# Varying a minibinder against holo-[acyl-carrier-protein] synthase

The target is holo-[acyl-carrier-protein] synthase from a Hydrogenedentes bacterium.

Target sequence: MIVGVGVDIVEVADLAGRLERGTLKRAFSDAELAYAARCPKRRNEILAGRWAAKEAFGKAVGTGLRLDWPLNEVEVAHDDAGRPLFRFGSNVRACLPGGARVHLSISHTPTYAAAFVIICADDEPGSTREEAGG

Starting binder: MTNEEVIERARRVVKAAESLDDSLAKEAAAELRRLVEESERRVAAGEPGEIIPRLLRVAKNTADLFGIPL

A model of the two together, with the target as the first chain:
């Protein structure tokens, strides 16, 4: 069952300006910063995608920009296939329903980044999977 | 730390974040200000619940994000 949905669009130039001014530096984990640094030509696009993902997650949980948890605990990583996924710190996990699964998609151009987040509760018994989903 | 000390520190973070030339910082300050005001109401009513620990947490996260001393 879907229990939350969030989407966000980020202008890459706006994020780049914030990074140059020194704001949002603590919004990203060391792993996220290191990942973006490996691709200097696309660093700002990559970080804009991560920022959009964090904002979309905040919308999906319903907190928005209330900062009940550090933004760098909503870390974007990748699975073995290279697909983006979240790694959550303990403060963020405390805000999620038990058994929640969080799905993430990121897309971007040189100008804009977008992220989409769906939060699902995994609560179906075997015989009622269809019923819980529908 | 007393409830009044937490509230006062959170107020300082609000003022500092509001003063930044950054729309995100101003938005975060507005949210923190609302939490400060709710905290003041609940403490005055003698029913703080868990709002003071939450206020401290949000103030700290805001300060950390924008480089404000707590």
């Amino acid at each position: 069952m879907i229990v939350g949905v969030g989407v966000d669009i980020v202008e890459v130039a706006d994020l780049a300006g914030r990074l140059e001014r020194g704001t949002l530096k603590r919004a990203f984990s060391d792993a996220e910063l290191a990942y973006a640094a490996r691709c200097p030509k696309r660093r700002n696009e990559i970080l804009a995608g991560r920022w959009a993902a964090k904002e979309a997650f905040g919308k999906a949980v319903g907190t928005g920009l209330r900062l009940d948890w550090p933004l760098n605990e909503v870390e974007v990583a990748h699975d073995d296939a290279g697909r983006p996924l979240f790694r959550f710190g303990s403060n963020v996990r405390a805000c999620l329903p038990g058994g929640a699964r969080v799905h993430l998609s990121i897309s971007h151009t040189p100008t804009y980044a977008a992220a989409f987040v769906i939060i699902c509760a995994d609560d179906e018994p075997g015989s009622t999977r269809e019923e819980a989903g529908g | 730390m007393t409830n009044e000390e937490v509230i006062e520190r959170a107020r300082r973070v609000v003022k500092a974040a509001e003063s930044l030339d950054d729309s995100l910082a101003k938005e975060a300050a507005a949210e923190l200000r609302r939490l400060v005001e709710e905290s003041e109401r609940r403490v005055a009513a003698g029913e703080p619940g868990e709002i003071i620990p939450r206020l401290l947490r949000v103030a700290k996260n805001t300060a950390d994000l924008f480089g404000i001393p707590l």

Every structure and outcome here comes from computational prediction, with nothing measured in a lab.

## Helix 3 and its partner, helix 2

The first mutant combines R57F and N61I, and predicted affinity decreases sharply. In the starting binder, Arg57 and Asn61 of helix 3 hydrogen-bond to the backbone of target Asp68 and Leu67, respectively, and Asn61 also rests against target Leu67, Trp69 and Pro70. Neither new side chain can form hydrogen bonds, a plausible reason why no reliable complex emerges.

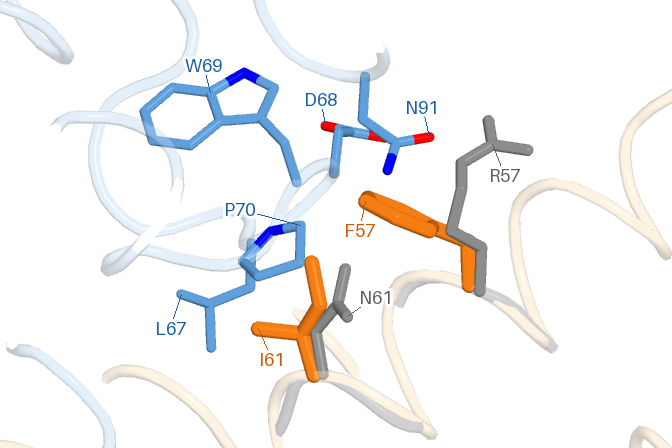
N61I and R57F laid onto the earlier pose near target Leu67, Asp68, Trp69 and Pro70, with old side chains gray, new ones orange and target residues blue. In every panel, a dashed line is a polar contact in that particular model; only those that persist from model to model count as bonds in the text.

With L24F, E31N and R54L together, predicted binding is weaker. On helix 2, the original Leu24 nestles against target Leu24, Trp51 and Leu65, while Glu31 only grazes the target. Arg54 on helix 3 forms a salt bridge with target Asp68, which leucine cannot do. That loss may matter, but the mutant's placement is uncertain and the replacements cannot be separated.

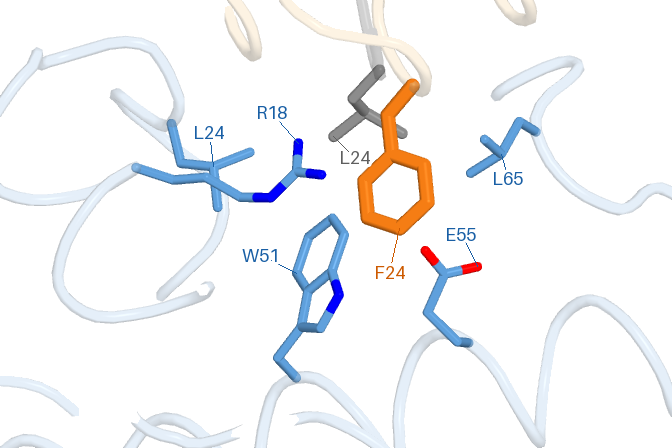
L24F with target Arg18, Leu24, Trp51, Glu55 and Leu65.

## Position 61 and the target loop around Leu67

N61E alone is computed to be strongly unfavorable. The model finds no dependable binding mode. Glutamate is longer than asparagine and cannot donate a hydrogen bond to the target backbone, and it would bring a negative charge near target Asp68.

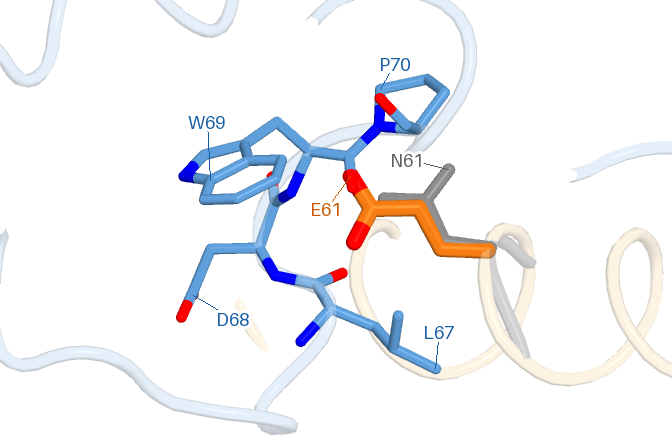
N61E laid onto the earlier pose beside target Leu67, Asp68, Trp69 and Pro70.

For N61D, predicted affinity is also much lower. Again no convincing complex forms. Aspartate has nearly the shape of asparagine, so size alone cannot be the explanation. The bond to target Leu67 probably needs the amide's donor group, and a charge may be poorly tolerated beside target Trp69 and Pro70.

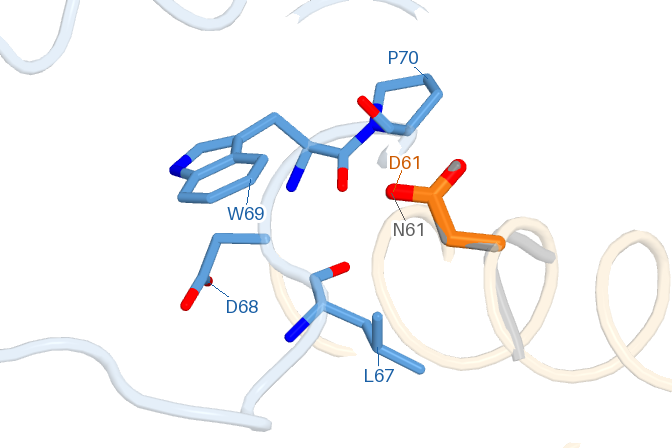
N61D laid onto the earlier pose beside target Leu67, Asp68, Trp69 and Pro70.

Pairing D21E with N61Y makes predicted binding far weaker. Binder Asp21, in the loop before helix 2, only brushes target Arg21, and glutamate keeps its charge. Tyrosine puts a bulky ring where a small amide meets the target backbone. That looks like the greater disturbance, though there is no trustworthy structure to check.

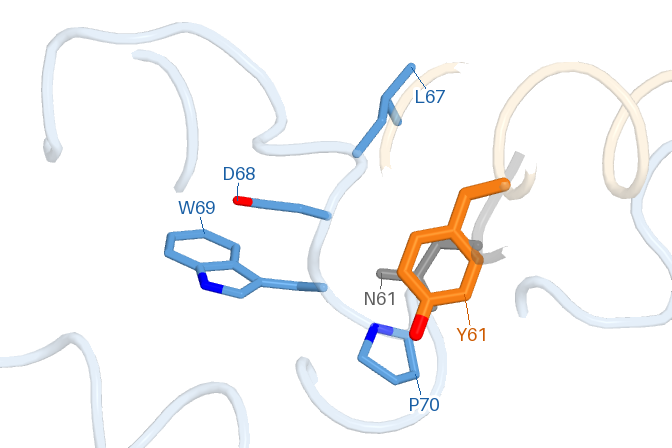
N61Y with target Leu67, Asp68, Trp69 and Pro70.

## The hydrophobic patch and its surroundings

The next mutant carries L24F and E27K, and predicted affinity increases. Binder Phe24 keeps target Trp51 and Leu65 as neighbors and trades target Leu24 for Leu71, a nonpolar setting that should suit a ring. Position 27 makes no lasting contact before or after, although the charge reversal could still contribute.

Elsewhere, binder Asp21 gains a backbone hydrogen bond to target Arg21 as binder Asp22 loses its salt bridge to that residue. Binder Leu65 shifts from target Leu24 to Arg26, adding a hydrogen bond between backbones. Both replacements carry forward in what is now the best design so far.

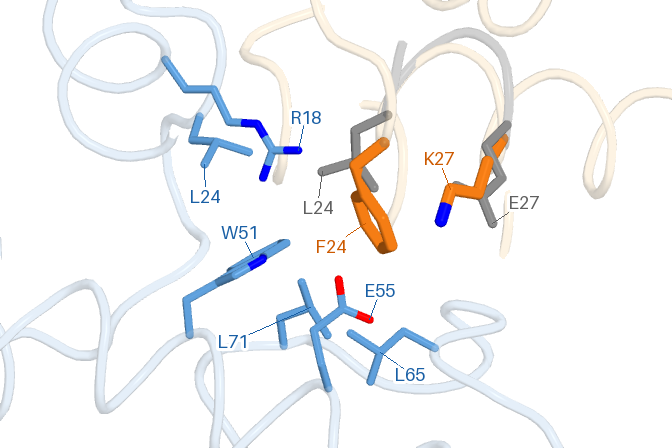
L24F and E27K with target Arg18, Leu24, Trp51, Glu55, Leu65 and Leu71.

When F24T and N61F are added, predicted affinity drops steeply. Threonine is probably too small and polar to cover target Trp51, Leu65 and Leu71. Phenylalanine removes the amide at position 61, which now bonds to the backbone of target Asp68 as well as Leu67. Either could explain the lack of a credible complex.

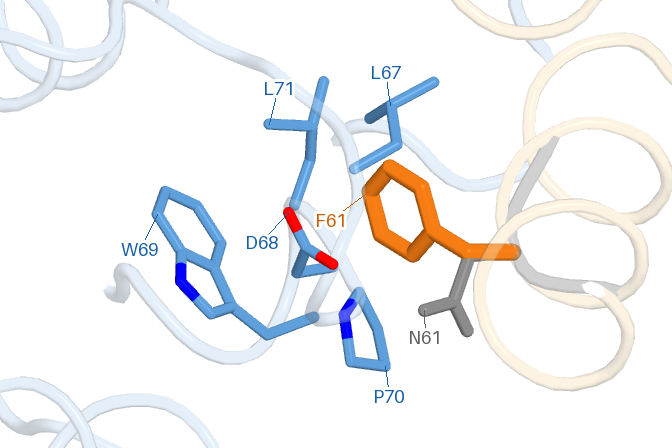
N61F laid onto the earlier pose beside target Leu67, Asp68, Trp69, Pro70 and Leu71.

S23F by itself gives much weaker predicted binding. In the starting complex, binder Ser23 on helix 2 hydrogen-bonds to target Arg18. A phenyl ring has no hydroxyl to offer and may crowd the arginine, and the model can no longer place the binder with confidence.

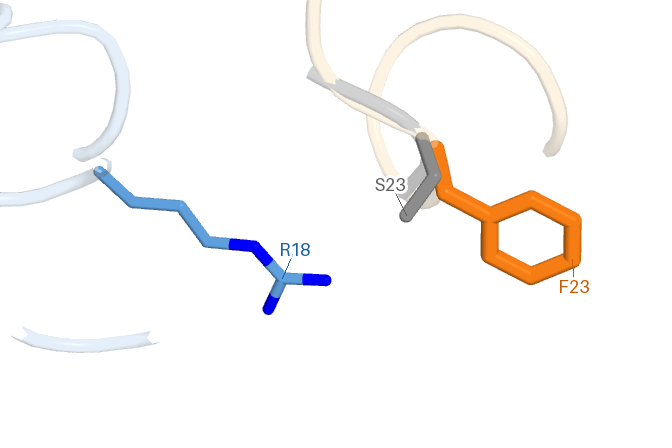
S23F laid onto the earlier pose next to target Arg18.

## The C-terminus, helix 3 and nearby positions

L70I leaves predicted affinity essentially unchanged. This is the binder's C-terminal residue, and neither side chain makes sustained contact with the target. The best design so far keeps leucine.

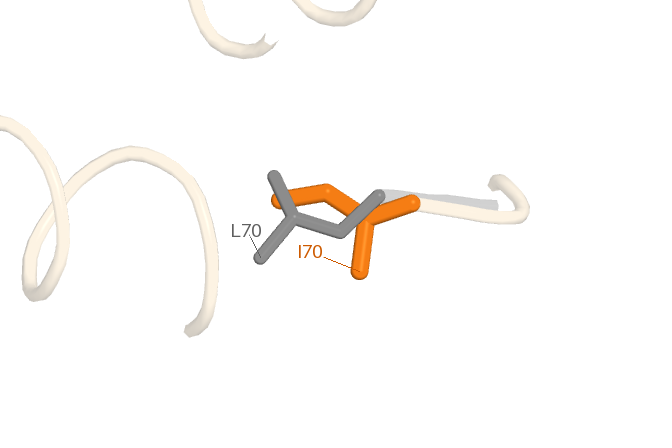
L70I, with no target residue close enough to be drawn.

Tested alone, N61F is computed to be highly unfavorable. No reliable complex forms even with binder Phe24 intact, so the earlier pairing says little about F24T. Extra hydrophobic surface near target Trp69 and Pro70 apparently cannot substitute for the backbone hydrogen bonds of binder Asn61.

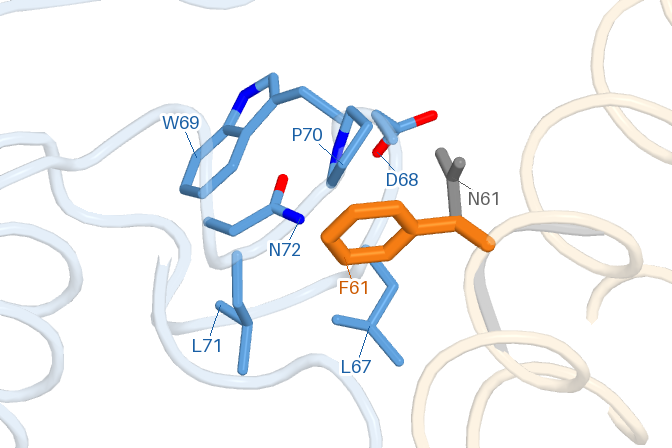
N61F laid onto the earlier pose beside target Leu67, Asp68, Trp69, Pro70, Leu71 and Asn72.

With F24Y, R54E and T62E, predicted affinity is far lower. Tyrosine adds a hydroxyl at the nonpolar patch, Glu54 would repel target Asp68 where arginine attracts it, and Glu62 puts a charge where threonine lies against target Leu67. Binder Arg54 does sit near the like charge of target Arg66, but any relief there seems insufficient. The binding mode is unresolved, and no single cause stands out.

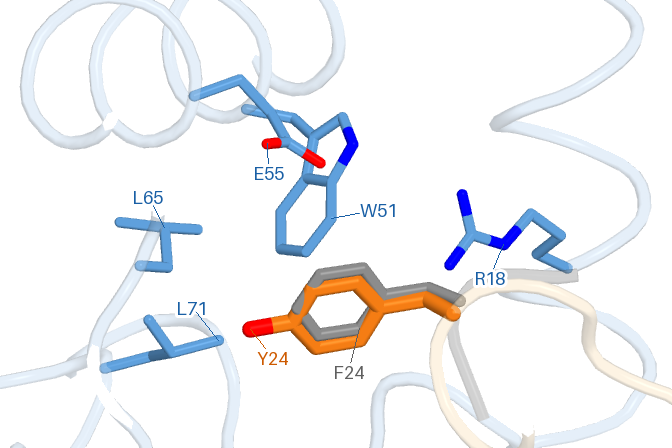
F24Y with target Arg18, Trp51, Glu55, Leu65 and Leu71.

The mutant with V58F and L65F shows a large decrease in predicted affinity. On helix 3, Val58 fits against target Leu67 and Asp68. Binder Leu65 contacts target Arg26, Ala27, Leu67 and Leu71, while its backbone bonds to those of target Lys25 and Arg26. One or both rings may be too large for these sites, though the model offers no firm arrangement to inspect.

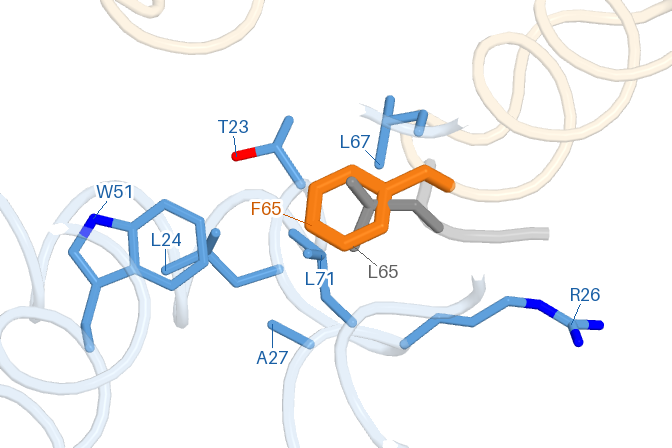
L65F with target Thr23, Leu24, Arg26, Ala27, Trp51, Leu67 and Leu71.

Combining F24W, L65Q and G67L weakens predicted binding greatly. Here the new contacts can be read. Binder Trp24 touches target Leu24, Trp51 and Leu71 but leaves target Leu65. Binder Gln65 hydrogen-bonds to the backbone of target Thr23, yet gives up the backbone pairing with target Lys25 and Arg26 and the contacts with target Ala27 and Leu71.

Binder Leu67, replacing a loop glycine that skims target Lys25, leans on target Arg26. Binder Asp22 regains its salt bridge to target Arg21 but stops packing against Arg18, and binder Phe66 loses target Leu24. The new contacts seem not to repay the lost ones, though no replacement is isolated.

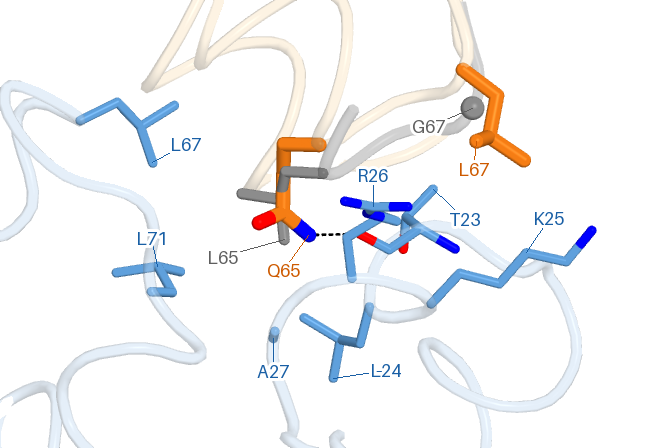
L65Q and G67L with target Thr23, Leu24, Lys25, Arg26, Ala27, Leu67 and Leu71.

## The loop facing target Arg21

For D21Q, F24L and N61L together, predicted binding is much weaker. Binder Asp21 now makes a salt bridge with target Arg21, which neutral glutamine cannot keep. Position 24 reverts to its smaller original residue, and position 61 again loses its amide. The earlier single replacements suggest that this last change could be enough to leave the complex ill-defined.

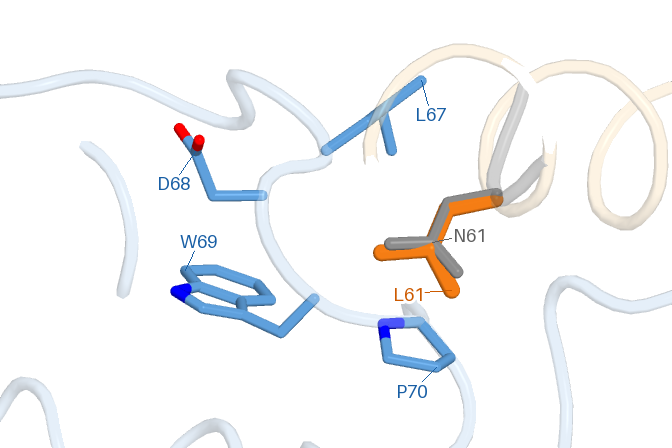
N61L laid onto the earlier pose beside target Leu67, Asp68, Trp69 and Pro70.

The set D21F, F24Y and R57H is computed to be very unfavorable. Binder Phe21 cannot form the salt bridge to target Arg21, Tyr24 brings a polar group to the Trp51 patch of the target, and His57 may be too short to reach the backbone of target Asp68. With no dependable structure, these remain possibilities.

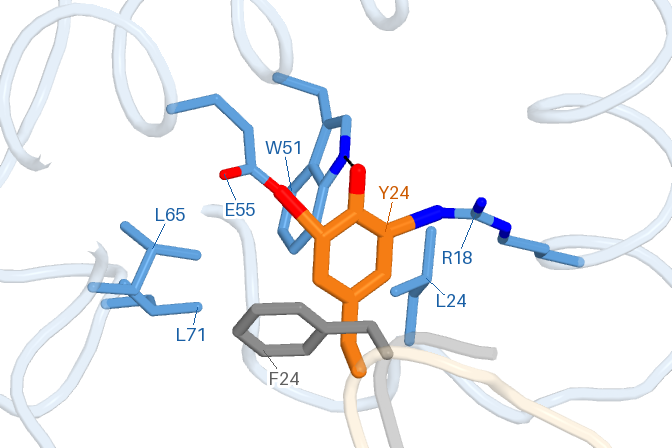
F24Y with target Arg18, Leu24, Trp51, Glu55, Leu65 and Leu71.

## Polar positions on helices 2 and 3

With K27R, R57K and T62S, predicted affinity is higher. Binder Arg27 forms a salt bridge with target Glu55, where lysine had no stable partner, perhaps helped by arginine's broader charged group. Binder Lys57 rests against target Asp68 without the old hydrogen bond, so that bond appears dispensable. Binder Ser62 makes only slight contact with target Leu67. The salt bridge is an appealing explanation but is not tested alone, and all three replacements join the best design so far.

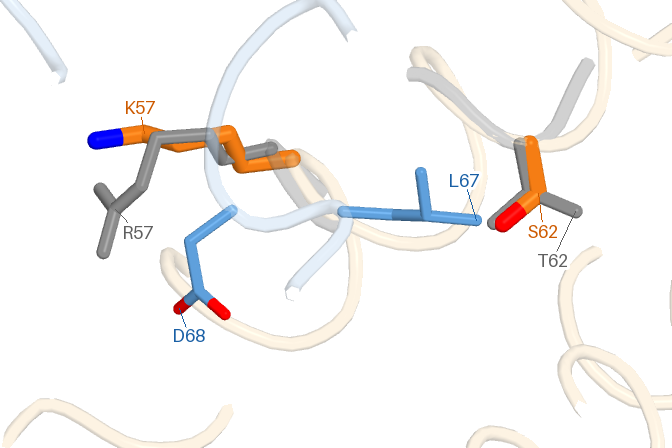
R57K and T62S with target Leu67 and Asp68.

Adding E31N makes predicted binding stronger. Binder Glu31 has no persistent contact in this background, Asn31 only grazes target Arg66, and binder Lys57 loses its contact with target Asp68. The contacts do not explain the gain, but the replacement is kept. Since L24F and E31N both appear in improved designs, R54L becomes the likeliest cause of the second mutant's decline.

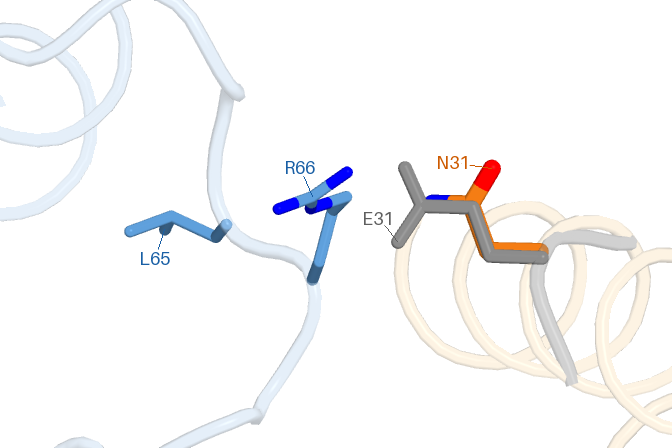
E31N with target Leu65 and Arg66.

## What the target asks of a binder

The best design overall carries L24F, E27R, E31N, R57K and T62S. Its complex is modeled with confidence, and its predicted affinity is far higher than that of the starting binder.

Final binder: MTNEEVIERARRVVKAAESLDDSFAKRAAANLRRLVEESERRVAAGEPGEIIPRLLKVAKNSADLFGIPL

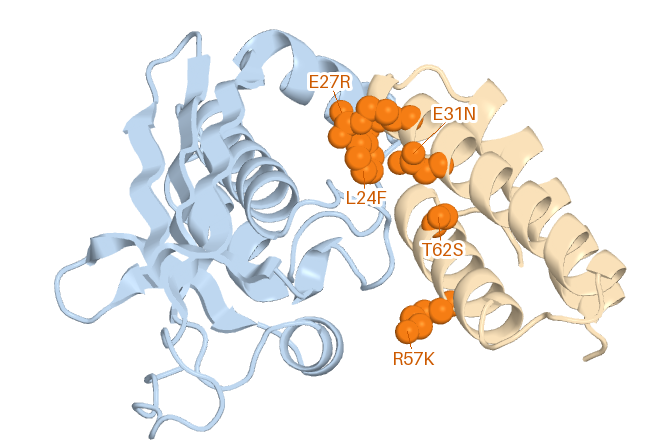
The final complex, with the target pale blue, the binder pale orange and side chains that differ from the start as orange spheres.

Above all, the predictions favor asparagine at binder position 61, bonded to the backbone of target Leu67. Every mutant that replaces it has much lower predicted affinity. Binder Ser23 is also worth keeping, although phenylalanine is the only alternative tried.

For the nonpolar core, they favor binder Phe24 against target Trp51, Leu65, Leu67 and Leu71, aliphatic Val58 and Leu65 on helix 3, and Phe66 against target Leu24. Around it, the favored design has complementary charges: binder Asp21 and Asp22 meet target Arg21 and Arg18, while binder Arg27 and Arg54 meet target Glu55 and Asp68. Neutral asparagine is preferred to glutamate at binder position 31.

The clearest things to avoid are acids or a bulky ring at binder position 61 and a ring at 23. With less certainty, because they occur only in combinations, the predictions also disfavor tyrosine or tryptophan at 24, rings at 58 and 65, glutamine at 65, and loss of the charges at 21 and 54.